Biochemist: The target is a PAS domain-containing protein from Planktothrix.

Target sequence: MIKGLTDVQWLRIAEEIMNETRPTFLVNMTQHKNVLVNSAACELMGCSADELLSRDLAPLWVPPGELKPISYSVQLPPHLAEFHKLLSQQSELINHTFTNWKPAGDNSDAHWVRWNDDIRFVELDGNPYRLMRVNGFETIRA

Starting binder: MSDDLDGLSFDDFSDDDKALLRRFYSKHADFFKAIYPNITENPTDDDLVAFYKAVRRLRRNGFS

The predicted pose of the binder on its target:
């Protein structure tokens, strides 16, 4: 039985995330959900890990010039699909800039955010994930 | 389809992976107490495996 190698790959990634000082998110690229976040990510987003893990992330990836989501209720938003394609091809994107919609929270209005992240493609048990480490961000429509 | 974790024991881990699990537990287990409340200073091998199973199940948010 070859359980040891496959079984600990997840733990190695989890340790990387927990040791990271930058806000860090591990996102399932098929389900479009965070599956692990660190304390810095919770502080950055102003909400609990449970809330971050529950969010559907796909609708947040709409073009910045469009003030409302494109109607792709059953499809991946176009620029998220392009981002996933690029990441899958490159395996890693350093200082990558992207924009998404941050919905209203308990103590903030909804607004656009431009991110600068180091992003790495990770495959765990045949499922694709993206590991997002935040270098910086700015509010566009605060 | 059975849970691949059901038959997992600490002896199934390599020596390097055992060390990783012990280190991770020691440094980070408190962060996960919402999903694994049974954290102790001197975990048994079974405690470490149970903790690993709990943390690994976090990635299963996408298995619906």
């Amino acid at each position: 039985m070859i359980k040891g190698l496959t079984d600990v790959q997840w733990l190695r990634i989890a340790e990387e995330i927990m040791n990271e000082t930058r806000p860090t998110f591990l996102v399932n690229m098929t389900q479009h959900k965070n599956v692990l976040v660190n304390s810095a990510a919770c502080e950055l987003m102003g909400c609990s890990a449970d809330e971050l893990l529950s969010r559907d992330l796909a609708p947040l990836w709409v073009p910045p010039g469009e003030l409302k989501p494109i109607s792709y209720s059953v499809q991946l938003p176009p620029h998220l699909a392009e981002f996933h394609k690029l990441l899958s091809q490159q395996s890693e994107l350093i200082n990558h800039t992207f924009t998404n919609w941050k919905p209203a929270g308990d103590n903030s209005d909804a607004h656009w955010v431009r991110w600068n992240d180091d992003i790495r493609f990770v495959e765990l048990d045949g499922n694709p994930y993206r590991l997002m480490r935040v270098n910086g961000f700015e509010t566009i429509r605060a | 389809m059975s849970d691949d974790l059901d038959g997992l024991s600490f002896d199934d881990f390599s020596d390097d992976d055992k060390a990783l699990l012990r280190r991770f537990y020691s440094k980070h287990a408190d962060f996960f107490k919402a999903i694994y409340p049974n954290i102790t200073e001197n975990p048994t091998d079974d405690d470490l495996v149970a903790f690993y199973k709990a943390v690994r199940r976090l990635r299963r948010n996408g298995f619906s």

Structural biologist: Every structure and outcome here is predicted, and none comes from measurement.

Biochemist: The binder's loop residue Leu8 has no steady target contact. Does leucine 8 to tyrosine strengthen binding?

Structural biologist: No, predicted binding stays roughly where it was. Tyr8 touches and hydrogen-bonds to target Asp7, and some packing appears elsewhere, with no evident benefit. The starting design remains the incumbent, our best so far.

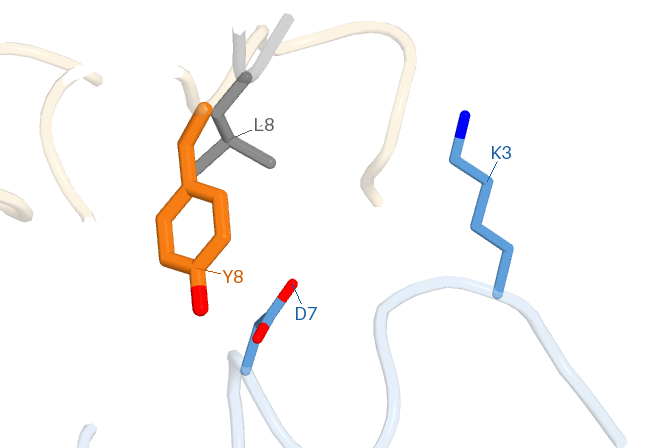
Leucine 8 to tyrosine, with the old side chain gray, the new one orange, and target Lys3 and Asp7 blue. Dashes in these pictures mark polar contacts in a single prediction; the discussion ignores those that don't recur across predictions.

Biochemist: Phe32, in the binder's first helix, rests against target Leu36. Is phenylalanine 32 to tryptophan likely to make it stickier?

Structural biologist: No, it is predicted to be far less sticky, with no reliable pose. The larger ring may not fit.

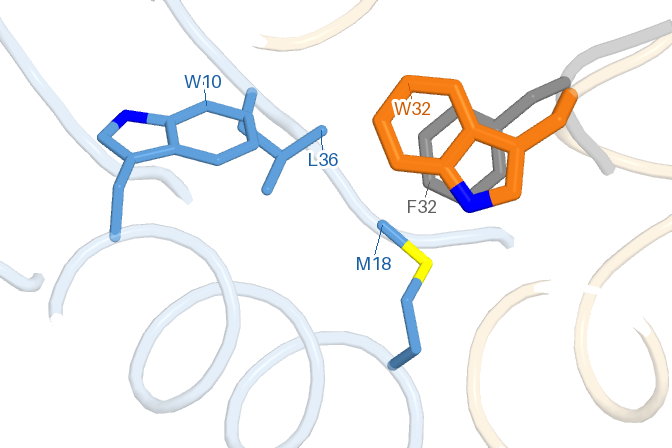
Phenylalanine 32 to tryptophan, with target Trp10, Met18 and Leu36.

Biochemist: In the binder's second helix, Tyr52 touches target Val8 and Leu11 and hydrogen-bonds to Asp7's backbone, while Arg56 forms a salt bridge with target Asp125. Is binding diminished by tyrosine 52 to alanine plus arginine 56 to lysine?

Structural biologist: No, predicted binding is undiminished. The pose shifts: Ala52 touches target Leu11, Lys56 meets target Trp10 and pairs with Asp7, and binder Phe63 gains packing while Leu21 loses it. Gains may offset losses, and the incumbent stays.

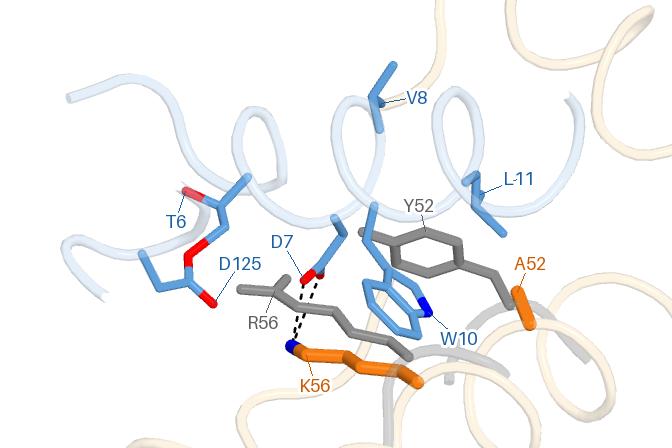
Tyrosine 52 to alanine and arginine 56 to lysine, with target Asp7, Trp10, Leu11 and Asp125.

Biochemist: Binder Gly7, in a loop, lacks steady contacts, and first-helix Leu21 touches target Leu11. Does glycine 7 to serine with leucine 21 to phenylalanine make a stronger binder?

Structural biologist: No, a far weaker one is predicted, without a dependable pose. The ring could crowd the interface, or the loop may need glycine's flexibility; this mutant cannot separate the two.

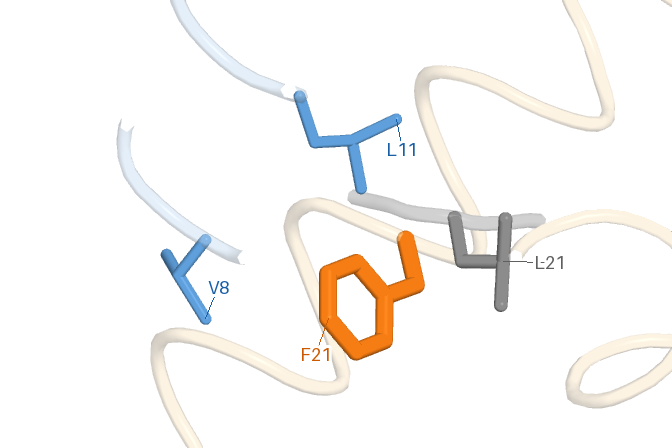
Leucine 21 to phenylalanine, with target Val8 and Leu11.

Biochemist: The binder's first-helix Phe24 nestles among target Leu11, Ala14, Glu15 and Met18. Could phenylalanine 24 to tyrosine tighten the hold?

Structural biologist: No, the modelled hold is far looser and the placement uncertain. Burying a hydroxyl in this largely nonpolar site is probably costly.

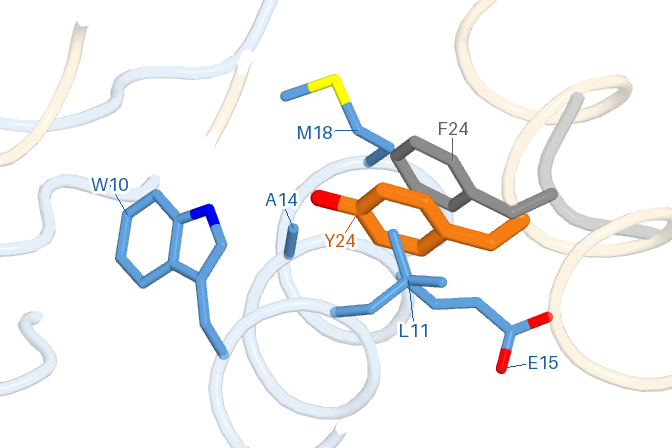
Phenylalanine 24 to tyrosine, laid onto the earlier pose, with target Leu11, Ala14, Glu15 and Met18.

Biochemist: The binder's first-helix Leu20 touches target Leu11, Arg12 and Glu15. Its second-helix Val55 meets target Trp10 through packing and a backbone hydrogen bond. Rate leucine 20 to histidine plus valine 55 to leucine.

Structural biologist: Harmful, the predictions suggest, and no clear pose emerges. Polar histidine may replace leucine's packing poorly, though either mutation could be responsible.

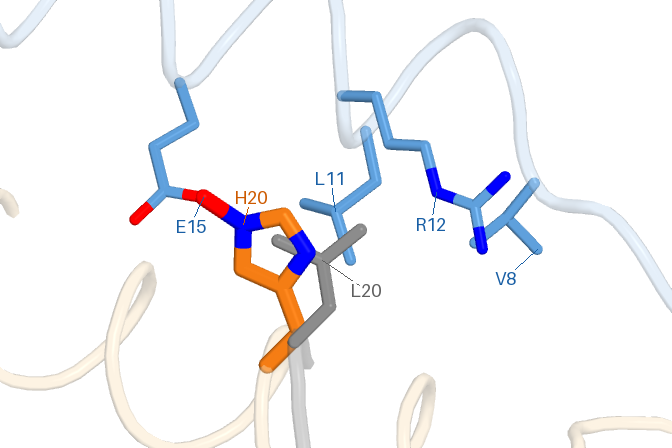
Leucine 20 to histidine, with target Leu11, Arg12 and Glu15.

Biochemist: Lys27, in the binder's first helix, hydrogen-bonds to target Asn19. Does lysine 27 to methionine strengthen binding?

Structural biologist: No, computed binding gets much weaker, with no trustworthy pose. Methionine lacks lysine's amino group, so losing that bond is a plausible cause.

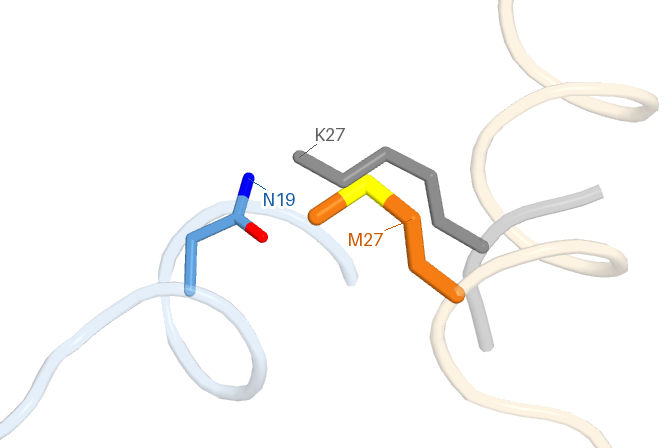
Lysine 27 to methionine, with target Asn19.

Biochemist: Binder Phe24 sits against target Leu11 and Met18, while second-helix Asn61 has no steady partner. Is phenylalanine 24 to arginine with asparagine 61 to tyrosine likely to be stickier?

Structural biologist: No, it is expected to be far less sticky, and its pose is unresolved. I suspect the charge in a nonpolar site, although Tyr61 may contribute.

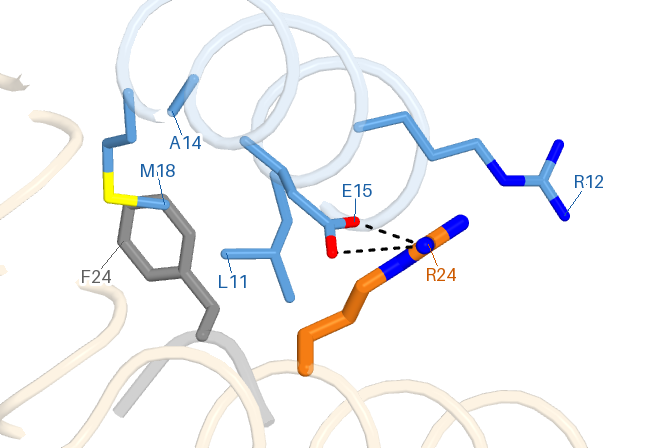
Phenylalanine 24 to arginine, with target Leu11, Ala14, Glu15 and Met18.

Biochemist: Binder His28, a helical turn beyond Phe24, also touches target Met18 and hydrogen-bonds to Asn19. Is binding diminished by phenylalanine 24 to tyrosine plus histidine 28 to threonine?

Structural biologist: Yes, predicted binding is greatly diminished, with no convincing pose. Tyr24 alone already does comparable damage, so we learn little about threonine.

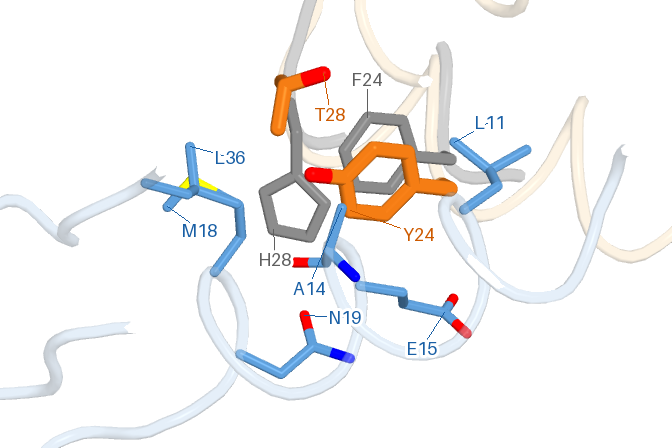
Phenylalanine 24 to tyrosine and histidine 28 to threonine, laid onto the earlier pose, with target Met18 and Asn19.

Biochemist: Binder His28 contacts target Met18 and Asn19, whereas the binder's terminal Ser64 only grazes target Gln31. Is the mutant with histidine 28 to leucine and serine 64 to leucine stronger?

Structural biologist: No, it is modelled as far weaker and cannot be placed reliably. Position 28 may prefer a polar side chain, but neither mutation is isolated.

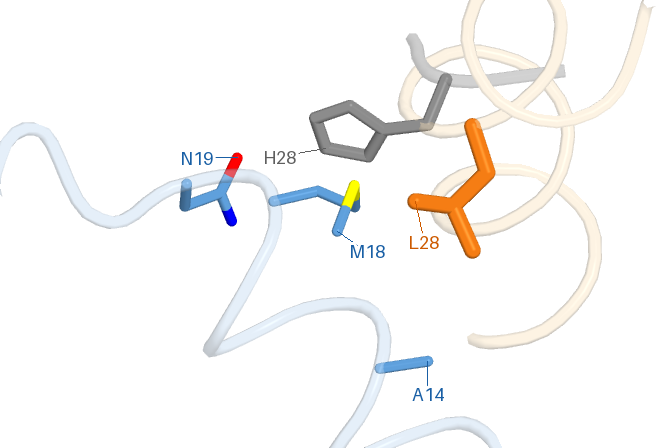
Histidine 28 to leucine, with target Ala14, Met18 and Asn19.

Biochemist: The binder's second-helix Arg59 lies against target Trp10 and pairs with Asp125; its loop residue Phe63 just brushes target Asn127. Could arginine 59 to glutamine with phenylalanine 63 to tyrosine tighten the hold?

Structural biologist: Yes, a tighter hold is predicted, and this becomes the incumbent. Gln59 touches target Trp10, Leu124 and Tyr129, hydrogen-bonding to Tyr129 through side chain and backbone. Tyr63 settles against target Asp50 and Leu53. Together these contacts seem to outweigh the lost salt bridge.

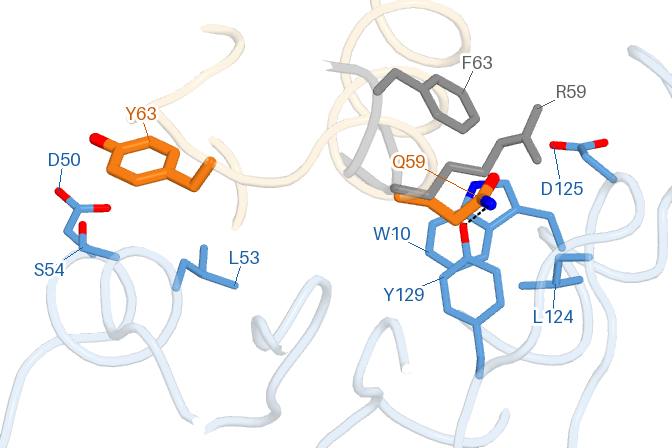
Arginine 59 to glutamine and phenylalanine 63 to tyrosine, with target Trp10, Asp50, Leu53, Leu124 and Tyr129.

Biochemist: Binder Phe32 still leans on target Leu36. Rate phenylalanine 32 to asparagine.

Structural biologist: Most likely harmful, as predicted binding falls. Asn32 has no steady contact, and although binder Phe31 takes over target Leu36, it loses Val37. Given the tryptophan result, both size and nonpolar character probably matter.

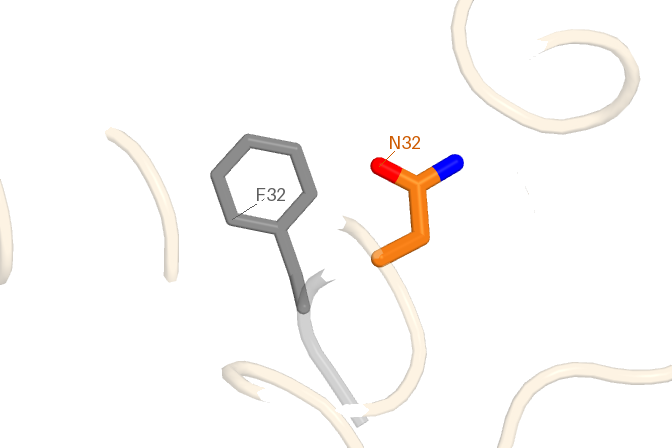
Phenylalanine 32 to asparagine, with the old binder laid onto the new pose.

Biochemist: Tyr36, in the loop between the binder's helices, makes no lasting target contact. Does tyrosine 36 to phenylalanine strengthen binding?

Structural biologist: Yes, it strengthens predicted binding and joins the incumbent. Phe36 has no steady contact either, but neighbouring Ile35 now reaches target Leu53, so the effect may be indirect.

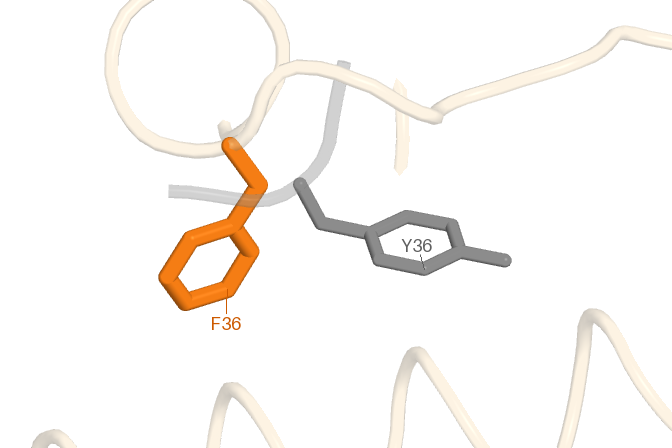
Tyrosine 36 to phenylalanine in the binder.

Biochemist: In this incumbent, Val55 rests on target Trp10. Is valine 55 to leucine alone likely to make the binder stickier?

Structural biologist: Yes, it is predicted to be stickier, and the mutation is kept. Leu55's backbone hydrogen-bonds to target Trp10, but so does valine's in the starting design, so the contacts don't really explain the gain. The result hints that His20 causes the earlier pair's loss, though the background differs.

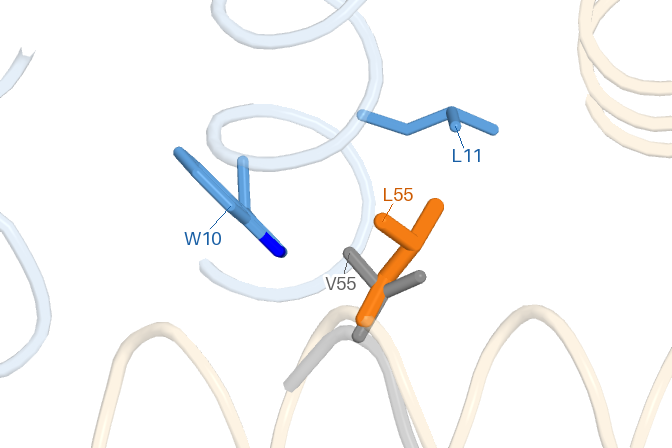
Valine 55 to leucine, with target Trp10 and Leu11.

Biochemist: Binder His28 still touches target Met18 and hydrogen-bonds to Asn19. Is binding diminished in the histidine 28 to asparagine mutant?

Structural biologist: No, computed binding is about the same, and the incumbent stays. Asn28 keeps the packing against target Met18 without the hydrogen bond, suggesting that bond is dispensable.

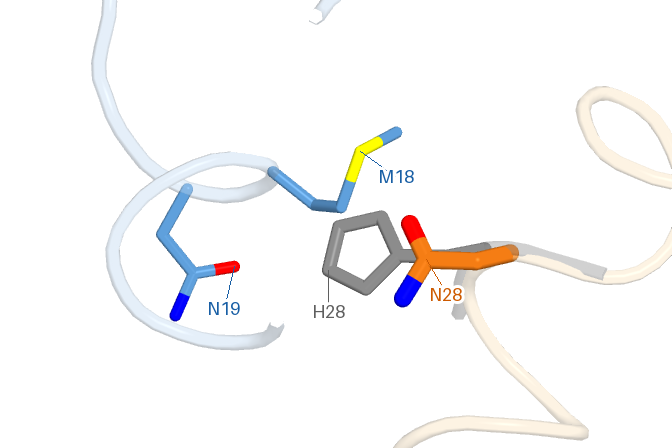
Histidine 28 to asparagine, with target Met18 and Asn19.

Biochemist: Binder His28 has those same partners, while first-helix Lys33 has no steady one. Does histidine 28 to asparagine with lysine 33 to alanine make a stronger binder?

Structural biologist: No, it is predicted to bind about as well, so neither mutation is kept. Asn28 again touches target Met18, and Ala33 makes no steady contact, which may be why it matters little.

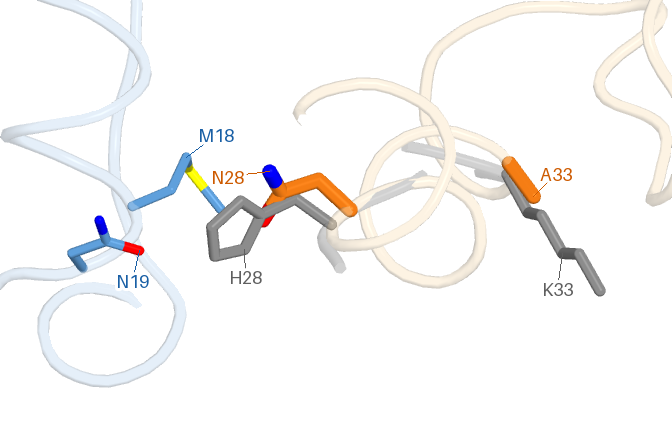
Histidine 28 to asparagine and lysine 33 to alanine, with target Met18 and Asn19.

Biochemist: Which design is best overall?

Structural biologist: The one carrying tyrosine 36 to phenylalanine, valine 55 to leucine, arginine 59 to glutamine and phenylalanine 63 to tyrosine. Its predicted binding is far better than the starting design's, with a confidently modelled interface.

Final binder: MSDDLDGLSFDDFSDDDKALLRRFYSKHADFFKAIFPNITENPTDDDLVAFYKALRRLQRNGYS

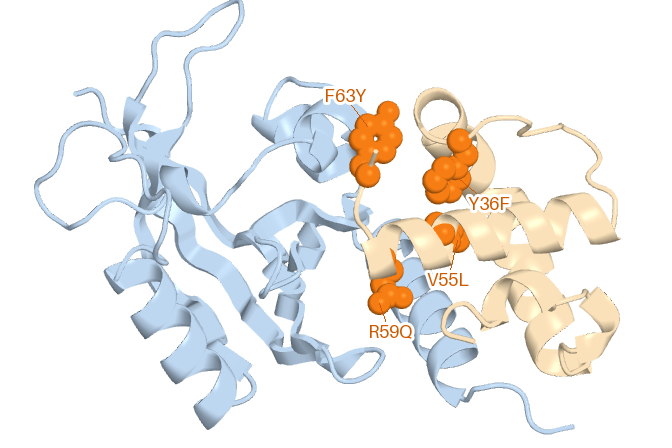
The final complex, with the target pale blue, the binder pale orange and the mutated side chains as orange spheres.

Biochemist: What does this target want from a binder?

Structural biologist: The predictions favor a nonpolar face on the binder's first helix: leucines at 20 and 21 against target Leu11, and phenylalanines at 24, 31 and 32 around target Met18. Alongside it, binder Asp17, Arg23 and Lys27 supply polar partners for target Arg12, Glu15 and Asn19, respectively. Binder position 28 accepts histidine or asparagine.

Further along the binder, they favor phenylalanine at 36, leucine at 55 beside target Trp10, and Gln59 together with Tyr63, reaching target Tyr129 and Leu53. They argue against a hydroxyl, and probably a charge, at binder position 24, a bulkier ring or small polar residue at 32, and removing the hydrogen-bond donor at 27.